# Tuning a nanobody against a flavobacterial OmpH protein

The target was an OmpH family outer membrane protein from Flavobacteriia. The site was a helical surface mixing acidic, amide and hydrophobic side chains, and the binder was a nanobody. All structures and binding outcomes here came from computational prediction, not measurement.

Target sequence: MKRIQRLLTVVAFMLAAAPAFAQLNVGYCNTDSIIVKMPEYQTAMAQLEALSAQYRQEIQDLRAEITSKIQNAQANRSTWTQLRLQKEAEEIQTMQNSLEAYQQEAQQDLMTQERALLEPVVEKLQDAVNSVGTENGYDYILDSSVSRGVVIFRKDSHDISQKVLAKLGLI

Starting nanobody: QVQLQESGGGLVQAGGSLRLSCAASGSISSINRMGWYRQAPGKQREFVAISLSGNLFYAGSVKGRFTISRDNAKNTVYLQMNSLEPEDTAVYYCNVLVGGKPYWGQGTQVTVSA

Backbone model:
Amino acid sequence: MKRIQRLLTVVAFMLAAAPAFAQLNVGYCNTDSIIVKMPEYQTAMAQLEALSAQYRQEIQDLRAEITSKIQNAQANRSTWTQLRLQKEAEEIQTMQNSLEAYQQEAQQDLMTQERALLEPVVEKLQDAVNSVGTENGYDYILDSSVSRGVVIFRKDSHDISQKVLAKLGLI
Amino acid sequence: QVQLQESGGGLVQAGGSLRLSCAASGSISSINRMGWYRQAPGKQREFVAISLSGNLFYAGSVKGRFTISRDNAKNTVYLQMNSLEPEDTAVYYCNVLVGGKPYWGQGTQVTVSA
Repeated sequence: MKRIQRLLTVVAFMLAAAPAFAQLNVGYCNTDSIIVKMPEYQTAMAQLEALSAQYRQEIQDLRAEITSKIQNAQANRSTWTQLRLQKEAEEIQTMQNSLEAYQQEAQQDLMTQERALLEPVVEKLQDAVNSVGTENGYDYILDSSVSRGVVIFRKDSHDISQKVLAKLGLI
Repeated sequence: QVQLQESGGGLVQAGGSLRLSCAASGSISSINRMGWYRQAPGKQREFVAISLSGNLFYAGSVKGRFTISRDNAKNTVYLQMNSLEPEDTAVYYCNVLVGGKPYWGQGTQVTVSA
């Protein structure tokens, strides 16, 4: 009787003392949906649009000048000498080459400015995600943005997007 | 924050020359993009001359007559305007790009009389 009770007590205690398993605490957030709500992102995108619009206007002005020159040469096809027509064609080609170079440099500048303007915004978002992760004991936080294609399945309870928005002061 | 102040405008007879200056409140040596624009009454603003990554671009109506340049020691952007025509009459604006943001001066009036 006493030996059987001691054995049952030891077995019950061993079963009740099963070690707590360490589990990964994994969260996720949609960084694409968060970043567009940040005022810094909205300001950066407005500046890039202003610069892009400025380049588009300049390119349009250069194109209009080239078109005007072509139309003038066509109107004078029968009245200008062959030498004059040849020199005008060379001028038009030079202007077209300049326009192409300008378009390439403008596109490169837009890419450079986009990177420079968005880098501090992405850093601010990353810092907010890091703070949420540390404060709430997450081991990993996955980017659930559709554009990433990494998160195929998720539990709704592991969405930390509201915590990140709160950390950014957006809610 | 960059502030720009244009100067050097005024009244000139056709065939004359002017040199516009654009003084910046800080160093311009790191600026890759700078330009001059103009706006005549009742017209849209148009570019005149642009320096982008060391490449120079001019509107066709001013090419060969106008030259953009800068003096980093004086923090100043220049537009040398030669062989001026009445069609060059406009308010001229300086523009620079710093940190992805365009900055504009207040403008200086250029008037070319026949």

Numbering runs sequentially along each chain, without an antibody scheme. Mutations always refer to the nanobody, and each round was compared with the reference, the best design up to that point.

## Round 1: L52R

In CDR2, L52 rested against the target's Y55, Y102, E105 and D109. Seemingly, the L52R variant's predicted affinity was lower than the starting design's, and it was dropped. No reliable bound pose emerged. Despite the nearby acids, a long, charged side chain may have fitted poorly beside the two tyrosines.

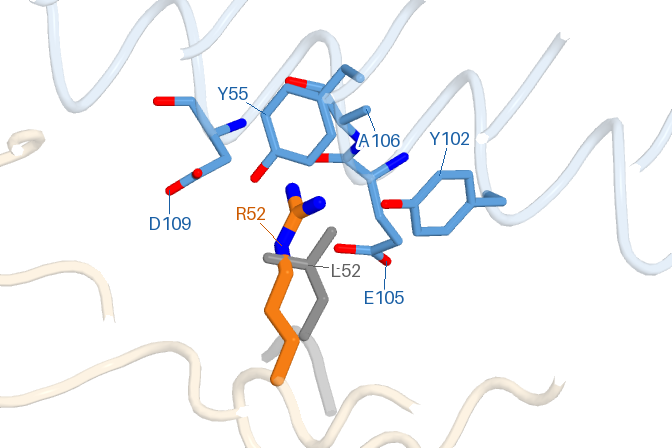
L52R overlaid on the earlier pose near target Y55, Y102, E105 and D109, with the old side chain gray, the new one orange and target residues blue. These views use one predicted model apiece and draw its polar contacts as dashes; only those that persist from model to model count as bonds in the text.

## Round 2: L97N

L97, in CDR3, lay against target L51 and Q113. L97N seemed to enhance predicted affinity greatly and became the reference. Asparagine only grazed target L51 and Q54, so the contacts did not explain the gain. Leucine may have been too bulky here.

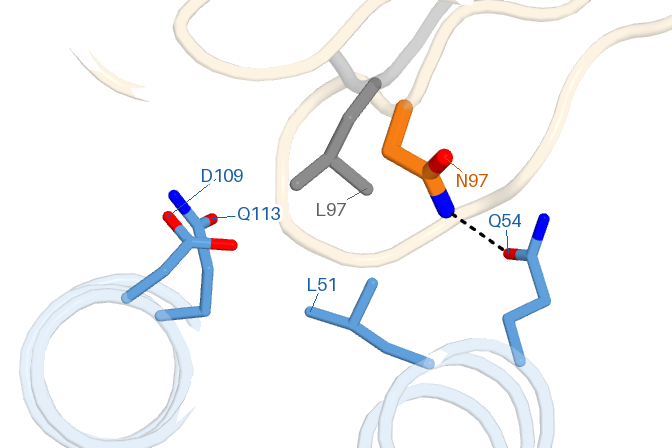
L97N with target L51, Q54, D109 and Q113.

## Round 3: N55K, K101V and P102Q

CDR2's N55 hydrogen-bonded to target E105. In CDR3, K101 leaned on target Q47 and P102 brushed target Q54. The triple variant was expected to bind more tightly than the reference, and all three mutations were kept.

K55 formed a salt bridge with E105, Q102 hydrogen-bonded to Q54, and V101 lightly touched target Q47 and L117. The nanobody's R33 also gained a hydrogen bond to target Y102. The new polar pairings plausibly helped, but no single mutation could be credited.

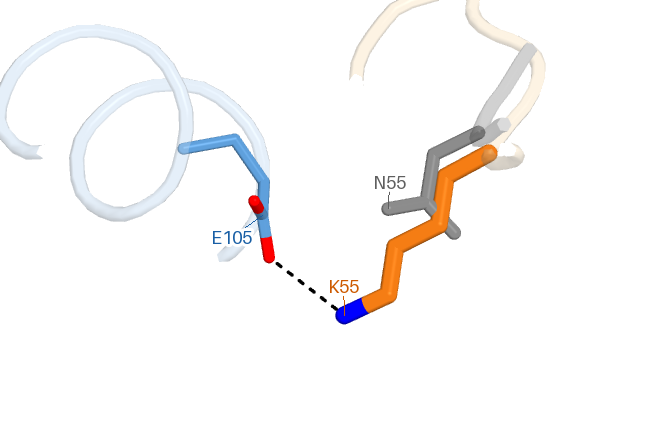
N55K with target E105.

## Round 4: I50R, F57V and Q102M

In CDR2, I50 contacted target E58 and Y102, and F57 covered target A101 and Y102. CDR3's Q102 bonded to target Q54. Applied to the reference, these mutations strongly disfavored predicted binding and were discarded. The complex had no dependable pose. Disrupted packing around the target's Y102 was one possible cause, though the three effects could not be separated.

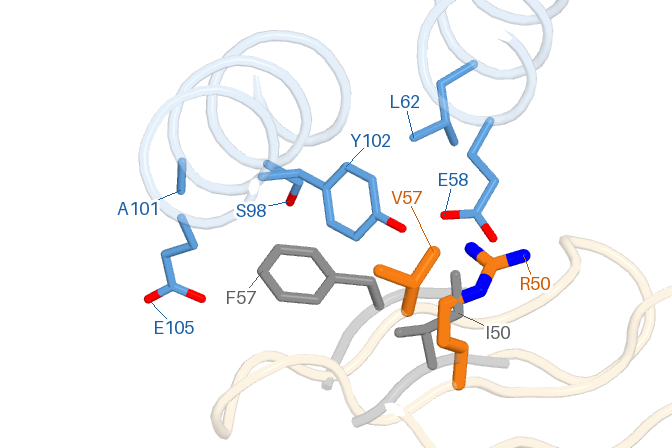
I50R and F57V with target E58, L62, A101 and Y102.

## Round 5: R33S

R33, in CDR1, packed against target Q54 and Y55, formed a salt bridge with E58 and hydrogen-bonded to Y102. Set against the reference, R33S showed far inferior predicted binding and was rejected. Its placement was uncertain, but serine presumably lacked both the reach and the charge to replace arginine.

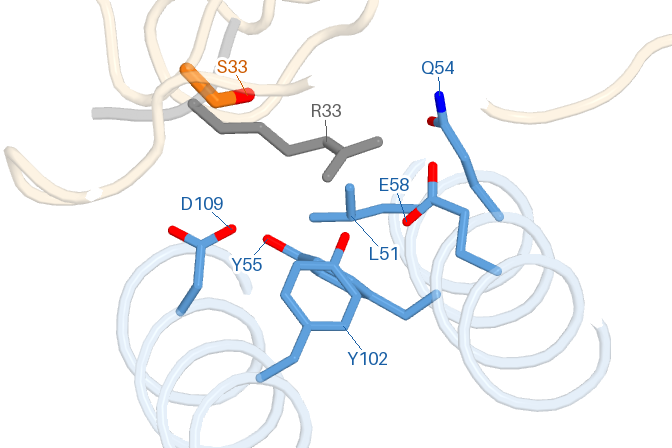
R33S overlaid on the earlier pose near target Q54, Y55, E58 and Y102.

## Round 6: R33I

Isoleucine came next in place of R33, the partner of target Q54, Y55, E58 and Y102. With R33I, the modelled complex seemed much more loosely bound, so arginine stayed. Again no trustworthy pose appeared, suggesting that hydrophobic bulk could not replace the polar interactions.

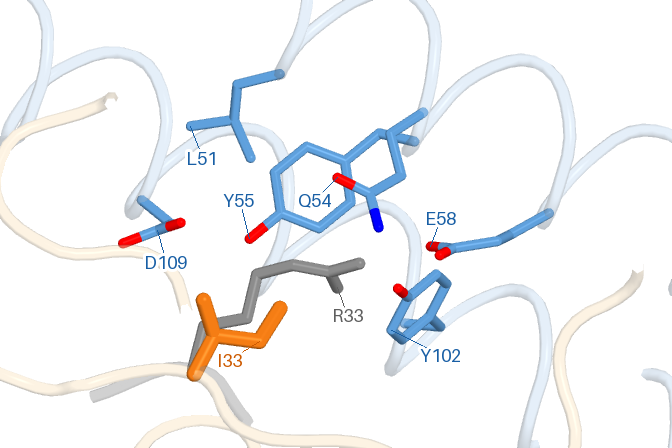
R33I overlaid on the earlier pose near target Q54, Y55, E58 and Y102.

## Round 7: F57L

F57's ring sat against target A101 and Y102. The F57L variant's computed affinity was lower, and the reference stood.

Leucine contacted target L62, S98 and Y102. Despite small gains elsewhere, the nanobody lost R33's hydrogen bond to Y102 and K55's salt bridge to E105. The flat ring may have helped seat its neighbors.

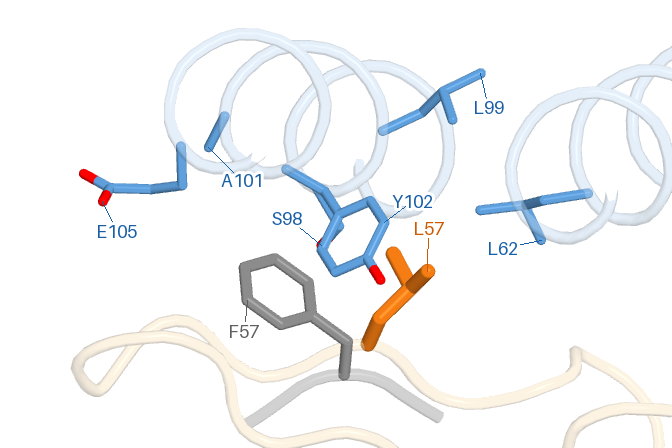
F57L with target L62, S98, A101 and Y102.

## Round 8: Q102L

The nanobody's Q102 hydrogen-bonded to target Q54. Q102L seemed to diminish predicted affinity sharply and was not kept. Leucine settled against target L51, while hydrogen bonds from nanobody S53 to target E105 and nanobody N95 to target Q54 also vanished. The added hydrophobic contact apparently could not offset that wider disturbance.

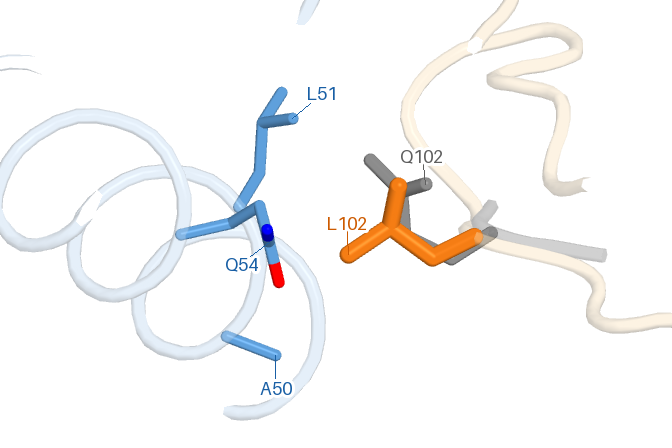
Q102L with target A50, L51 and Q54.

## Round 9: R33K, S53Y and K55Y

R33 engaged target Q54, Y55, E58 and Y102, while CDR2's S53 and K55 both held target E105. This variant was expected to bind far less tightly than the reference and was set aside. No credible pose was found. Both partners of E105 changed along with the arginine, so whether lysine alone could serve at position 33 remained open.

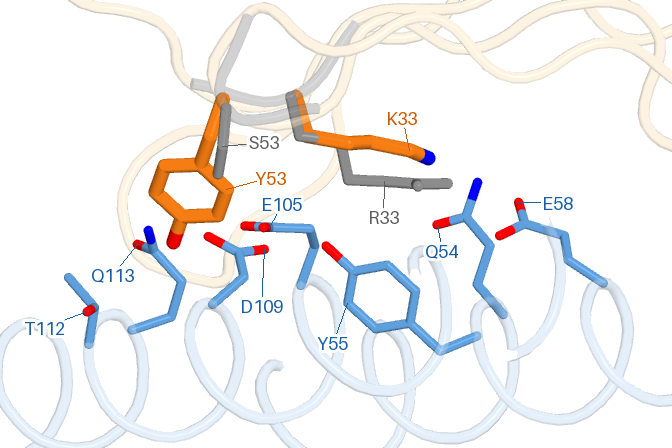
R33K and S53Y overlaid on the earlier pose near target Y55, E58, E105 and D109.

## Round 10: G100N

G100, in CDR3, hydrogen-bonded through its backbone to target Q113. G100N disfavored binding in the prediction, so glycine remained. Asparagine touched target L117 instead, and R33's bond to target Y102 disappeared. Glycine's flexibility probably let the backbone approach Q113.

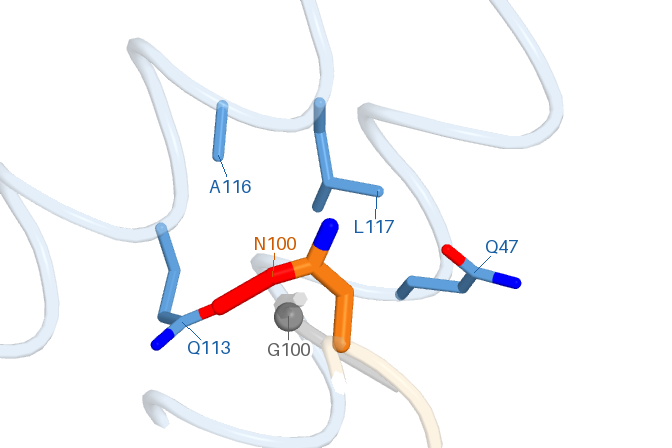
G100N with target Q113, A116 and L117.

## Round 11: L52I

L52 nestled among target Y55, Y102, E105 and D109. Set against the reference, L52I had inferior predicted binding and was dropped. Isoleucine touched the same four residues, and the nanobody even gained contacts with target D61 and A50, leaving the decline unexplained. Branching closer to the backbone may have fitted less well.

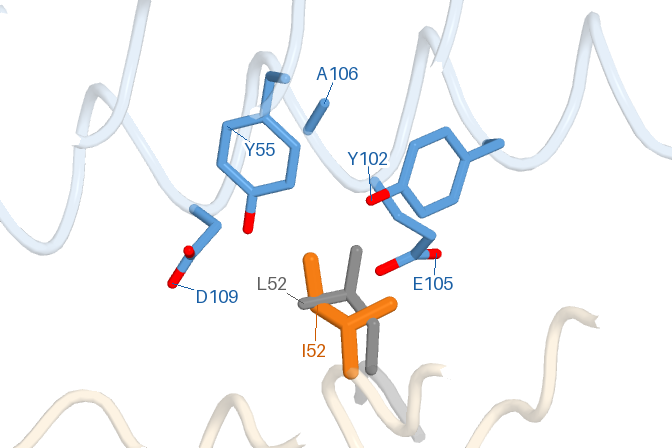
L52I with target Y55, Y102, E105 and D109.

## Round 12: S53L

S53 hydrogen-bonded to target E105. With S53L, the predicted complex seemed far more loosely bound, and the mutation was discarded. Leucine lay against target E105 and Q108 but could not hydrogen-bond through its side chain, probably leaving the acid beside an unsuitable greasy neighbor.

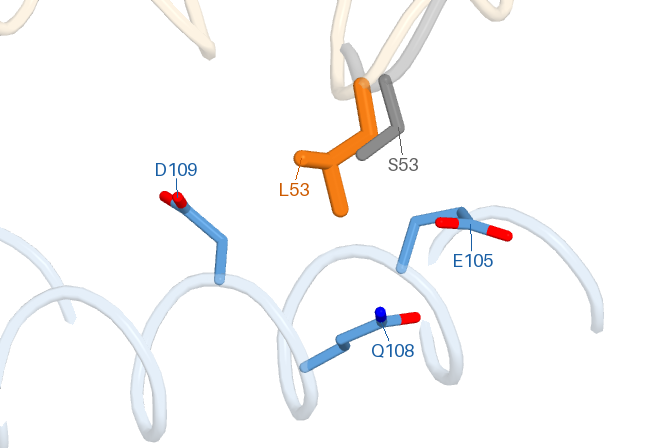
S53L with target E105, Q108 and D109.

## Round 13: S53R

Arginine then replaced the same serine, E105's hydrogen-bond partner. The S53R variant's predicted affinity was about the same as the reference's, so serine was retained. Arginine formed a salt bridge with target E105 and also contacted Q108 and D109. A polar partner for the acid seemed to matter more than size.

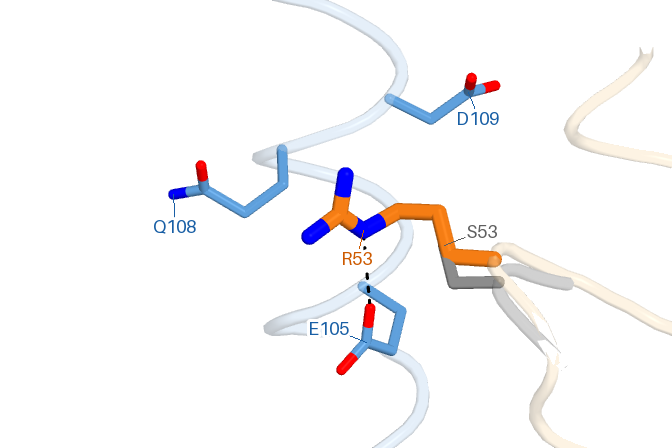
S53R with target E105, Q108 and D109.

## Round 14: N97V

In the reference, N97 only skimmed target L51 and Q113. N97V seemed to enhance predicted affinity and became the new reference.

Valine packed against both residues, although nanobody N95 lost its hydrogen bond to target Q54. Valine likely restored hydrophobic contact without the original leucine's bulk.

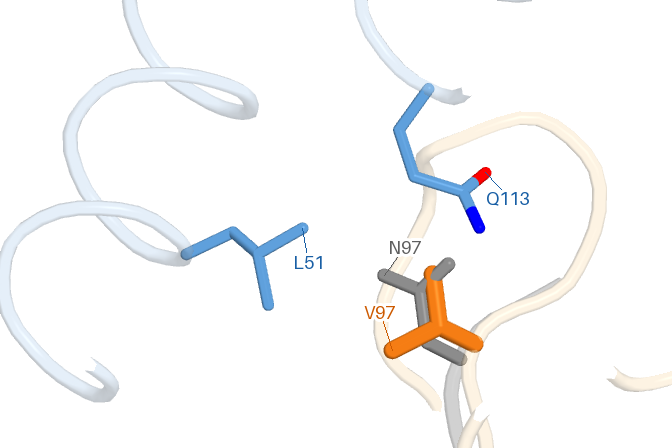
N97V with target L51 and Q113.

## Round 15: N32Y, V97T and Q102P

CDR1's N32 hydrogen-bonded to target D109, and V97 contacted target L51 and Q113. The nanobody's Q102 now rested on L51 too. The triple variant was expected to bind much less tightly and was rejected.

All three replacements made only glancing contacts. R33's hydrogen bond moved from target Y102 to Y55, and S53 lost its bond to E105. The loosening probably mattered, but could not be assigned to one mutation.

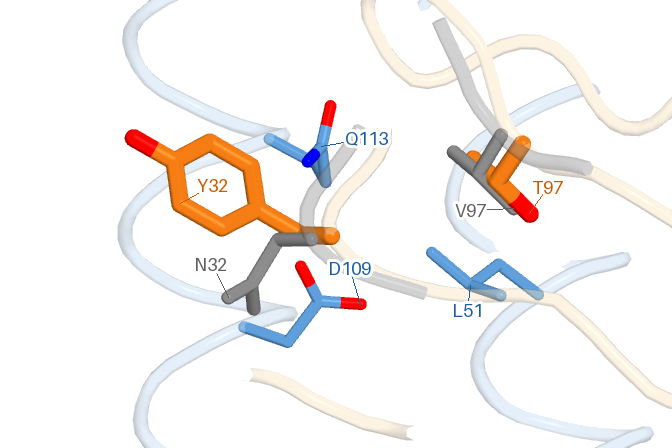
V97T and N32Y with target L51, D109 and Q113.

## Round 16: Q102P

Here Q102, lying against target L51, was changed on its own. Applied to the reference, Q102P disfavored predicted binding and was not kept. Proline made no lasting target contact, perhaps for lack of reach. The decline was milder than in round 15, suggesting that N32Y, V97T or both had contributed there.

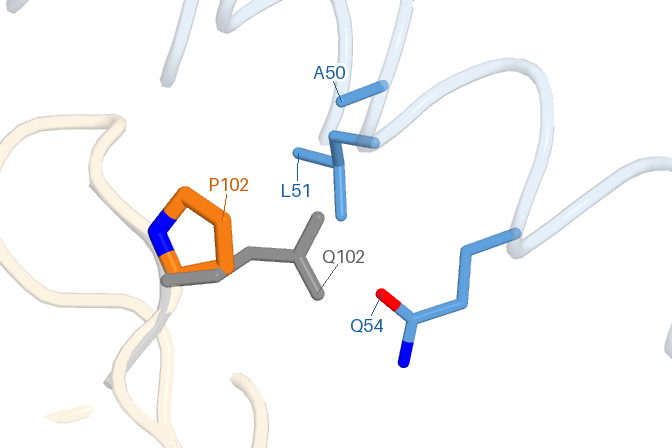
Q102P with target A50, L51 and Q54.

## The resulting design

The best design came from round 14 and carried N55K, L97V, K101V and P102Q. It was predicted to bind far better than the start, with a confidently modelled interface.

Final nanobody: QVQLQESGGGLVQAGGSLRLSCAASGSISSINRMGWYRQAPGKQREFVAISLSGKLFYAGSVKGRFTISRDNAKNTVYLQMNSLEPEDTAVYYCNVVVGGVQYWGQGTQVTVSA

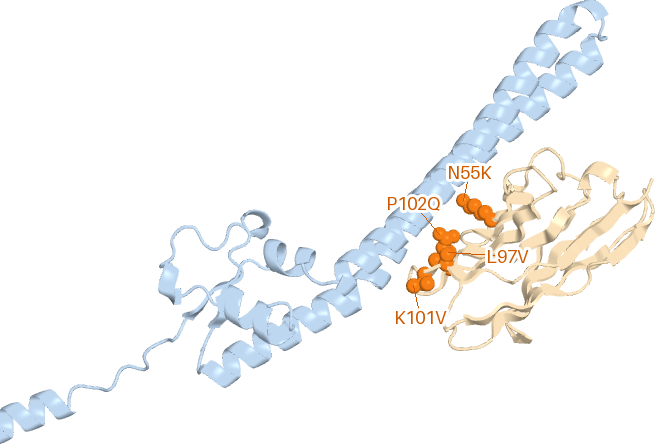
The final complex, with the target pale blue, the nanobody pale orange and changed side chains as orange spheres.

## What this target wants

The predictions favored polar partners for the target's acids: R33 for E58, N32 for D109, and K55 plus serine or arginine at 53 for E105. Around the target's Y102, they favored hydrophobic packing from I50, L52 and F57, with even conservative swaps at 52 and 57 faring worse. Framework residues Y37, F47 and G60 kept their contacts along target Q54, E58, L62 and E65, but were never varied.

In CDR3, the predictions preferred compact valine at 97 and glutamine at 102 against target L51, with glycine at 100 for the backbone bond to Q113. They argued against losing arginine at 33, adding charge at 52, and placing leucine at 53, 97 or 102.